Tuning a nanobody against an ArsR family regulator

The target is an ArsR family transcriptional regulator from Lysinibacillus, possibly just one domain of it.

Target sequence: MTQSAVKYDVFQAIADPTRRNILQILAASDRPISNISEHFAISRTAVVKHLKILEQAELISAEKKGREKIYTLHSERLQEIEDWLQRMVEED

Starting nanobody: QVQLQESGGGLVQPGGSLRLSCAASGDISRIVVVGWYRQSPGKQRELVATILGGFFEDHVYSVKGRFTISRENAKNAWYLQMNSLKPEDTGVYYCHAERFGGPGSWGQGTQVTVSS

Structure prediction before any mutation:
């Protein structure tokens, strides 16, 4: 079931450079927020806000493994972006 | 697998500079996250600087303004320029590279010693 469009759609979620960089980090490997936040000058709290936006767009999910919350990239919503772009640049 | 080889470490006086190099070989396509880490005596390994390859421009972050990470695509190499070195910068410096969907690789480290 799809979420309401009132939250974040995938294009809004990736519009921010920090969120795009977070996705790139997660594309390399799953990891906890402490590892993600090390790559940025912004506060851990600011990183959490970005992660929540990405979760609401279903681009990432979190799973508790032991005492850690591990974030994982989900490529299904990225396929929507790819499909949209293909239609915009399609030339037969 | 990606193999990484660091170089450029050594003994330097306080206030000096060093440039560390990290050369990548093997399956180097799709390397997207590179970082320099250091391990000081008695402490855990910590990130010092990172570079994420971007579509338009790279994302670069260094914990200290005295340190700058850069890359040279033609040589599949990354550099850590360290200026105004202090004794607390002493430690083993490691390069780490991660690929899309692949495991990360560590170099074996290069010793940096800042002492008068």
């Amino acid at each position: 079931m799809t979420q309401s469009a009132v939250k974040y759609d995938v294009f809004q979620a990736i519009a921010d450079p920090t969120r795009r960089n977070i996705l790139q980090i997660l594309a390399a490997s799953d990891r906890p927020i402490s590892n993600i936040s090390e790559h940025f000058a912004i506060s851990r709290t600011a990183v959490v806000k970005h992660l929540k936006i990405l979760e609401q767009a279903e681009l990432i999910s979190a799973e508790k493994k032991g005492r850690e919350k591990i974030y994982t990239l989900h490529s299904e919503r990225l396929q929507e972006i790819e499909d949209w772009l293909q239609r915009m640049v399609e030339e037969d | 697998q990606v193999q990484l080889q660091e170089s450029g470490g050594g003994l330097v006086q306080p206030g000096g500079s060093l440039r560390l190099s990290c050369a990548a070989s093997g399956d180097i396509s799709r390397i997207v996250v590179v970082g320099w880490y250091r391990q000081s005596p008695g402490k855990q390994r910590e990130l010092v600087a990172t570079i994420l390859g971007g579509f338009f421009e790279d994302h670069v972050y260094s914990v200290k303004g005295r340190f700058t990470i850069s890359r040279e695509n033609a040589k599949n190499a990354w550099y850590l320029q360290m200026n105004s070195l202090k004794p607390e910068d002493t430690g083993v410096y490691y390069c780490h590279a991660e690929r899309f969907g692949g495991p990360g690789s560590w170099g074996q480290g290069t010793q940096v010693t800042v002492s008068s």

All structures here are modeled, so read every effect on binding as a prediction, not a measurement. Residues are numbered sequentially along each chain, without an antibody numbering scheme.

The starting nanobody lies mainly across the target's helical residues N21, Q24, I25, A27, A28, E38 and H39. Binder V32 in CDR1 and G53 in CDR2 hydrogen-bond through their backbones to target Q24, while binder L52 rests on N21 and I25. Binder L47, T50, H59 and Y61 cover the target stretch from E38 to A41. In CDR3, E98 forms a salt bridge with target R31 and a hydrogen bond with S29, and F100 and G101 meet target A27.

Each step mutates the incumbent, the best design so far, and is judged against it. All mutations are in the binder.

1. F100->Y + G101->F: keep or toss, binding-wise? Result: Keep; predicted binding improves, making this the incumbent. In CDR3, Y100 still rests on target A27 and adds a hydrogen bond to Q24. F101 retains glycine's backbone bond to A27 and lays its ring against A27 and the strand residue L73. These gains apparently outweigh the lost hydrogen bonds from binder V32 to Q24 and E98 to S29, though neither mutation can take sole credit.

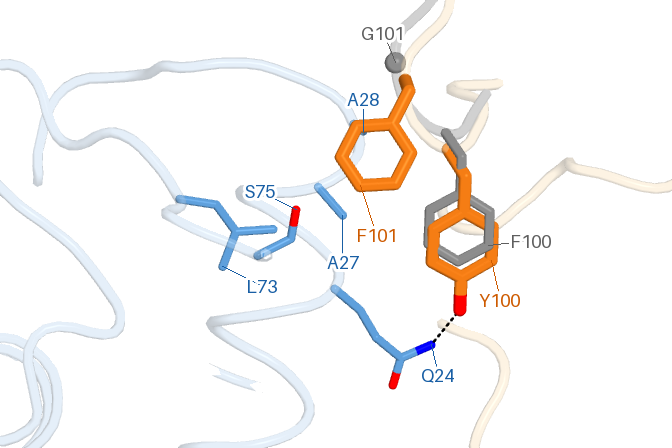
F100->Y + G101->F near target Q24, A27 and L73, with old side chains gray, new ones orange and target residues blue. Only one of the repeated predictions is pictured each time, with dashes for its possible hydrogen bonds; the description keeps to bonds found in a majority of the models.

2. Does Y100->D reduce binding to the target? Result: Yes, the prediction falls sharply. Tyrosine both covers target A27 and bonds to Q24, whereas the aspartate variant finds no reliable placement. A short, charged side chain is probably a poor cover for alanine's methyl group.

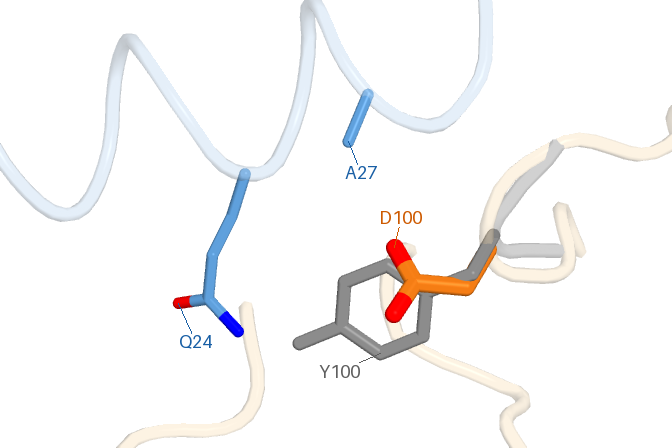
Y100->D beside target Q24 and A27.

3. If we make Y100->P, do we lose affinity? Result: Yes, predicted affinity drops steeply. Proline still touches target A27 but cannot replace the hydrogen bond to Q24. Binder V32 also comes off Q24, and F101's ring leaves A27 and L73, suggesting that proline's constrained backbone unsettles the loop.

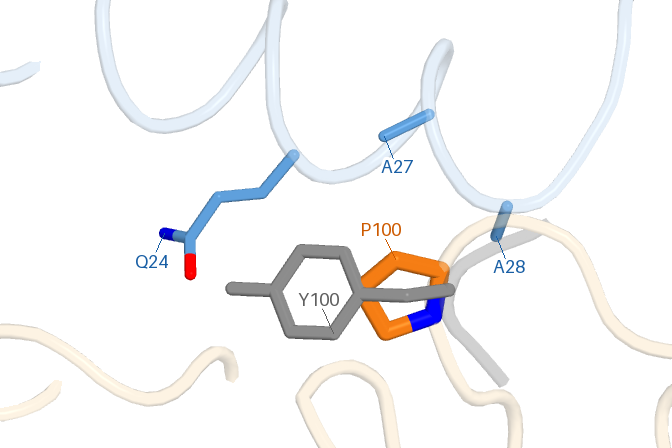
Y100->P with target Q24, A27 and A28.

4. Is T50->S + H59->M one to keep or toss? Result: Toss; modeled binding is far worse. In the incumbent's CDR2, T50 leans on target H39, while H59 contacts N21 and F40 and bonds to the H39 backbone. The variant has no dependable pose. Serine lacks threonine's methyl and methionine cannot reproduce histidine's hydrogen bond, so either could be responsible.

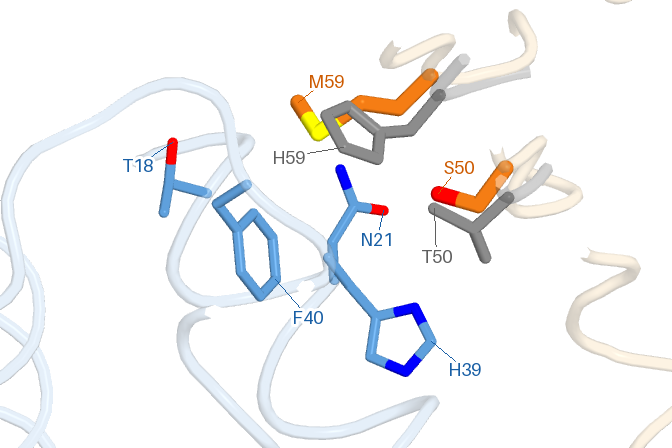
T50->S + H59->M around target N21, H39 and F40.

5. Does Y100->H weaken binding? Result: Yes, binding is predicted to weaken. Histidine stays against target A27 but misses the bond to Q24, and the side-chain contacts of binder V32 with Q24 and F101 with A27 disappear. A smaller ring seems to do only part of tyrosine's job.

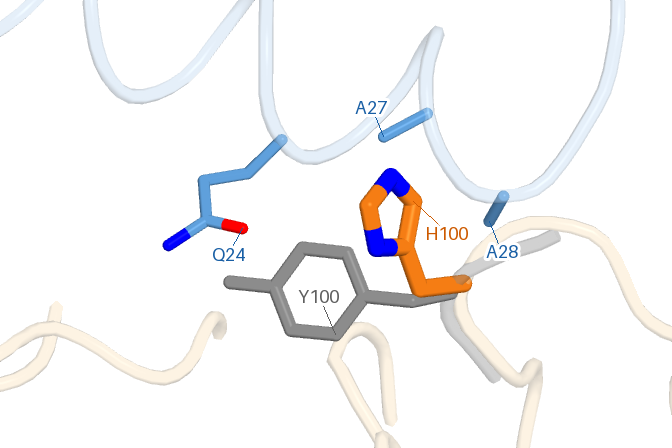
Y100->H next to target Q24, A27 and A28.

6. If we make L52->D + G54->Y, does affinity suffer? Result: Yes, computed affinity falls a long way. In CDR2, L52 sits on target N21 and I25 and G54 only grazes Q24; after the mutations, the binder cannot be placed with confidence. Charge beside the nonpolar I25 is a plausible cause, but so is a bulky ring in place of a flexible glycine.

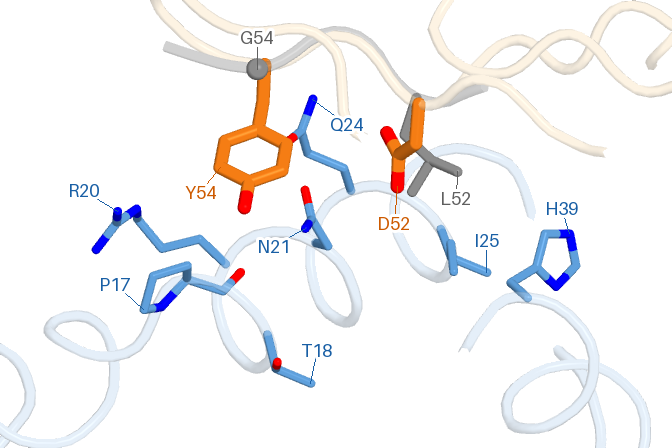
L52->D + G54->Y, overlaid on the earlier design's pose, near target N21, Q24 and I25.

7. L52->I + R99->K: keep or toss? Result: Keep; expected binding improves, and the pair joins the incumbent. Isoleucine holds leucine's contacts with target N21 and I25 and extends them to Q24 and F40, while binder E98 regains its bond to S29. In CDR3, K99 merely brushes A27 and A28, as arginine does. The contacts point to a better fit at position 52, although the paired mutations leave that unproven.

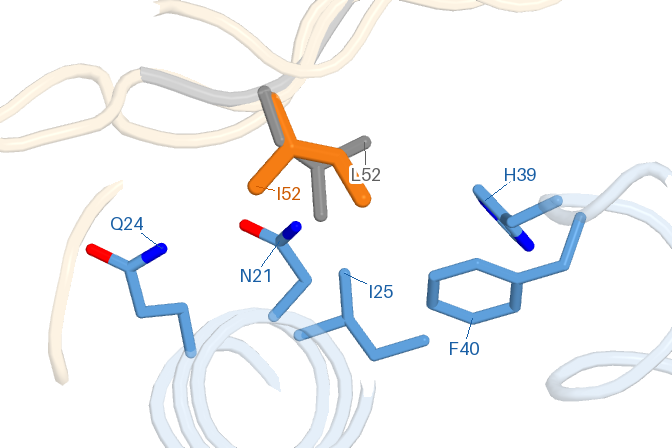
L52->I among target N21, Q24, I25, H39 and F40.

8. Does I52->D + G102->K reduce binding? Result: Yes, by a large predicted margin. I52's snug seat among target N21, Q24, I25 and F40 gives way to a complex with no trustworthy arrangement. Aspartate again appears ill suited to this partly nonpolar patch, but lysine may contribute, replacing a CDR3 glycine that skims A28.

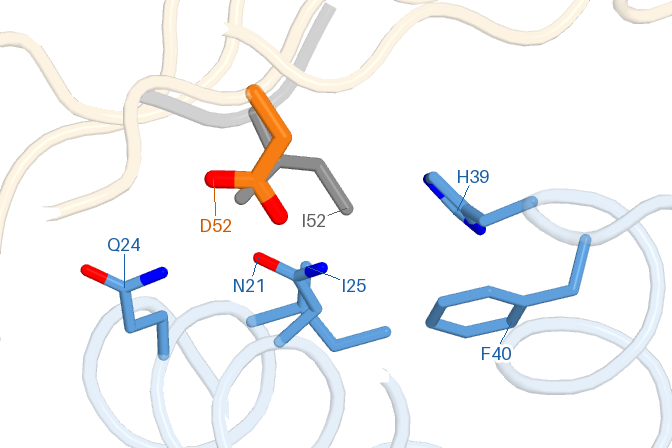
I52->D, overlaid on the earlier design's pose, with target N21, Q24, I25 and F40.

9. If we make I52->Y + F55->I, do we lose affinity? Result: Yes, the modeled loss is large, and no convincing pose emerges. Tyrosine may be too bulky for the space isoleucine fills beside target I25 and F40. Binder F55 has no steady target contact, but it could help shape CDR2, so its mutation cannot be dismissed.

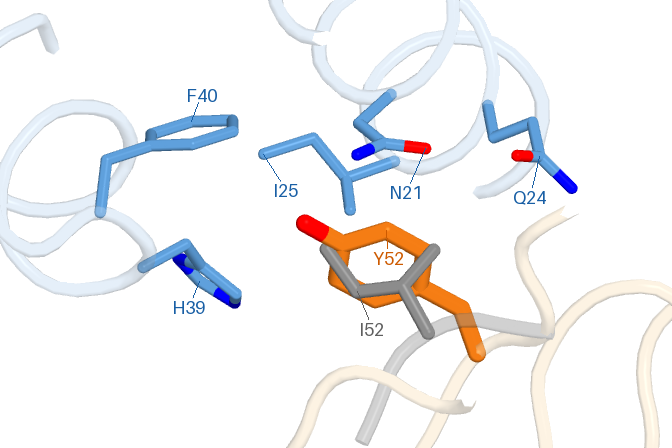
I52->Y facing target N21, Q24, I25 and F40.

10. Should V33->F be kept or tossed? Result: Tossed; predicted binding worsens. This CDR1 position rests on target I25. Phenylalanine also reaches H39, and binder T50 gains a hydrogen bond there, but F101's ring loses A27 and L73 and E98 loses S29. The large ring may shift the binder, buying local contact at CDR3's expense.

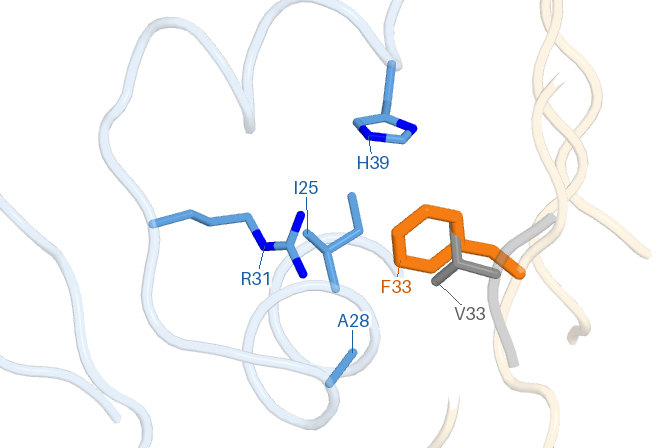
V33->F near target I25, A28, R31 and H39.

11. Does T50->Q + I52->L cut into binding? Result: Yes, predicted binding is much poorer. The incumbent uses T50 against target H39 and I52 against the patch around I25, and the variant settles into no clear pose. Because earlier designs accommodate leucine at 52, suspicion falls on the longer, more polar glutamine, though it is not tested alone.

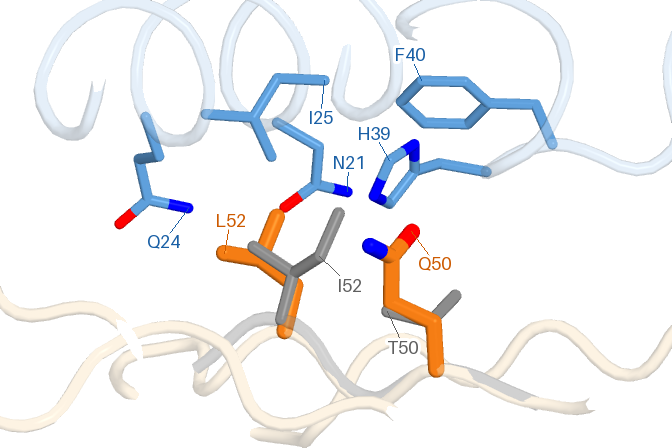
T50->Q + I52->L, overlaid on the earlier design's pose, around target I25, H39 and F40.

12. If we make I52->G, is affinity lost? Result: Yes, expected affinity plunges. Glycine removes the side chain that meets target N21, Q24, I25 and F40, and the binder's placement becomes uncertain. This lone mutation shows that position 52 matters in the model, probably because it fills space at the heart of the interface.

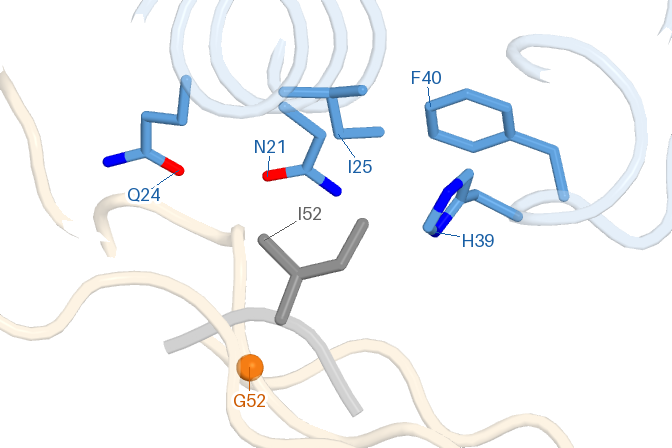
I52->G with target N21, Q24, I25 and F40.

13. V32->L + Y100->R: keep or toss, for binding? Result: Toss; computed binding declines. Leucine trades valine's contact with target Q24 for A27 and A28. Arginine gives up tyrosine's bond to Q24 and only glances off A27, A28, L73 and S75. Binder F101 loses both its backbone bond and its packing with A27, and E98 loses S29. Together, the longer side chains seem to dislodge CDR3.

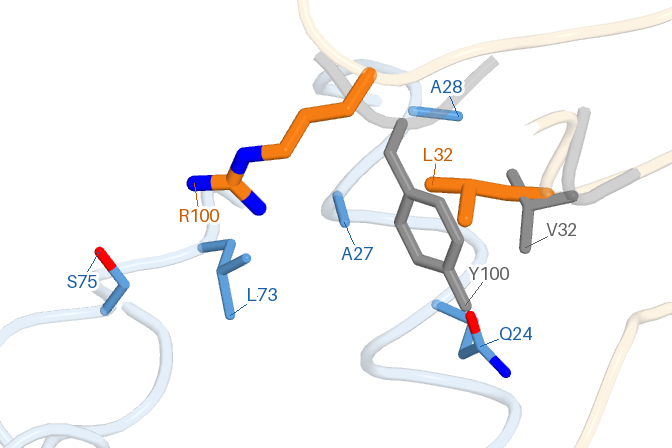
V32->L + Y100->R near target Q24, A27, A28 and L73.

14. Does V33->I reduce binding to the target? Result: No, predicted binding increases, giving a new incumbent. Isoleucine stays on target I25, and binder I52 now touches H39. One extra carbon plausibly tightens the fit without the disruption seen with phenylalanine. Binder E98's bond to S29 disappears again, so that bond looks dispensable.

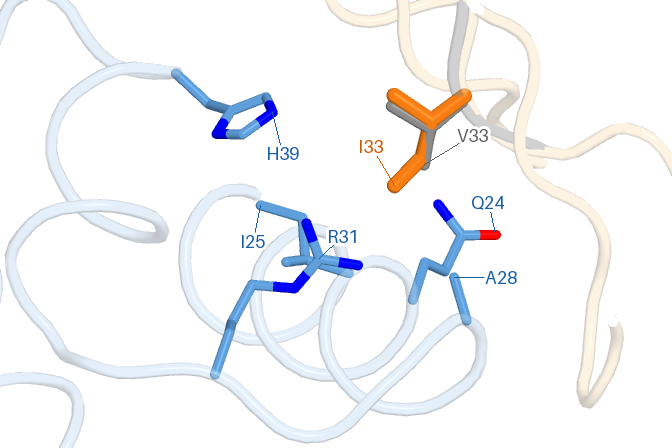
V33->I beside target Q24, I25, A28 and H39.

15. If we make G53->V + Y100->K, do we lose affinity? Result: Yes, modeled affinity falls. In CDR2, V53 preserves the backbone bond to target Q24. Lysine still lies on A27 but lacks tyrosine's bond to Q24, and binder F101 slips off L73. This resembles the other losses at position 100, though valine may share the blame.

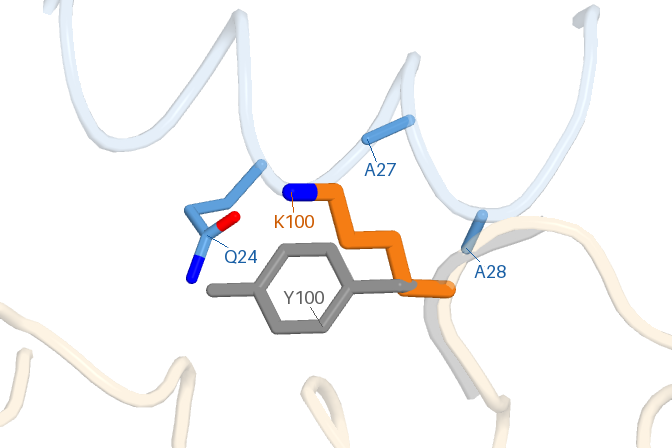
Y100->K with target Q24, A27 and A28.

16. Keep or toss T50->V + G53->P? Result: Toss; binding is expected to worsen. Valine contacts target H39 as threonine does, and proline retains the backbone bond to Q24. Only binder I52's contact with H39 goes, so the contacts explain little. A stiffer CDR2 or the missing threonine hydroxyl could be involved.

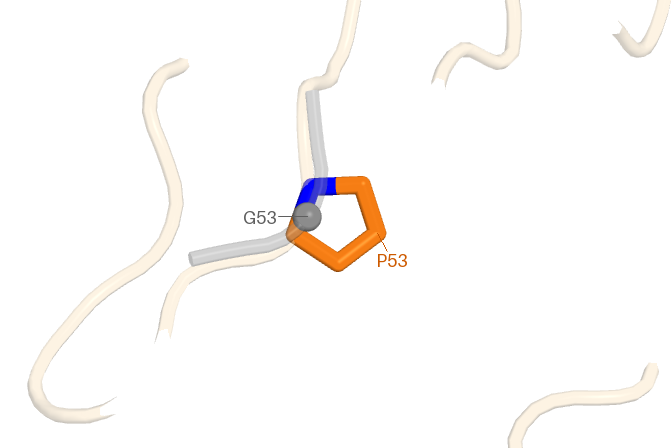
G53->P, with no target residue close enough to be drawn.

17. Does F101->I lower binding? Result: Yes, the predicted drop is severe. Phenylalanine's backbone bond to target A27 and its ring contacts with A27 and L73 all vanish, leaving isoleucine scarcely touching A27 and A28. A new contact from framework L47 to target H39 does not compensate. Being nonpolar is apparently insufficient here, where reach and backbone shape probably count too.

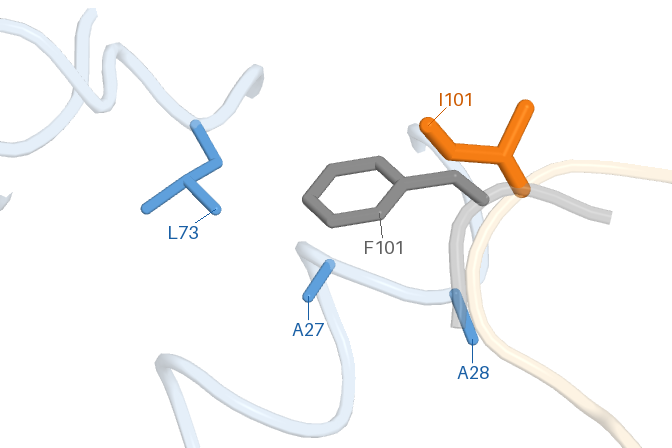
F101->I near target A27, A28 and L73.

The best design overall is the incumbent from step 14, carrying V33->I + L52->I + R99->K + F100->Y + G101->F. It is predicted to bind far better than the start, and its interface is modeled with confidence.

Final nanobody: QVQLQESGGGLVQPGGSLRLSCAASGDISRIVIVGWYRQSPGKQRELVATIIGGFFEDHVYSVKGRFTISRENAKNAWYLQMNSLKPEDTGVYYCHAEKYFGPGSWGQGTQVTVSS

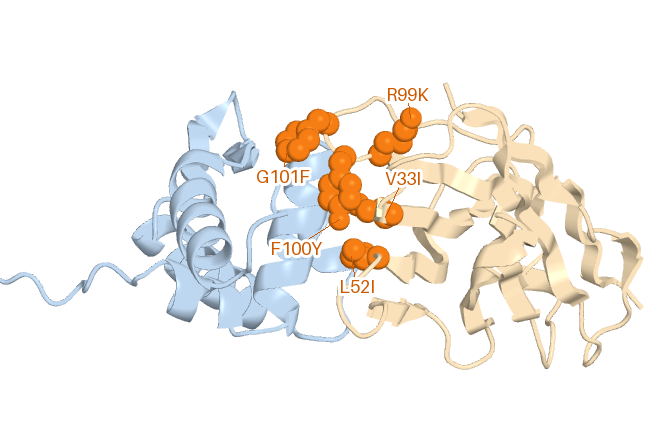
The whole final complex, with the target pale blue, the binder pale orange and side chains that differ from the start as orange spheres.

So what does this target want from a binder? Around target I25, the predictions favor medium-sized, branched, nonpolar side chains: isoleucine at binder 33, and isoleucine at 52, where it also meets N21, Q24 and H39. In CDR3 they favor a pair of aromatics. Y100 covers target A27 while bonding to Q24, and F101 spans A27 and L73 while its backbone bonds to A27.

The remaining support is best left in place on present evidence: binder V32 and G53 at target Q24, binder L47, T50, H59 and Y61 along target E38 to A41, and the salt bridge from E98 to target R31. Of these, positions 32, 50, 53 and 59 are mutated only in pairs, and the others not at all.

The predictions disfavor glycine at 52, phenylalanine at 33, aspartate, proline or histidine at 100, and isoleucine at 101. Paired mutations also caution against aspartate or tyrosine at 52 and long, positively charged side chains at 100. Above all, they favor filling the space beside target I25 without pulling CDR3 away from A27 and L73.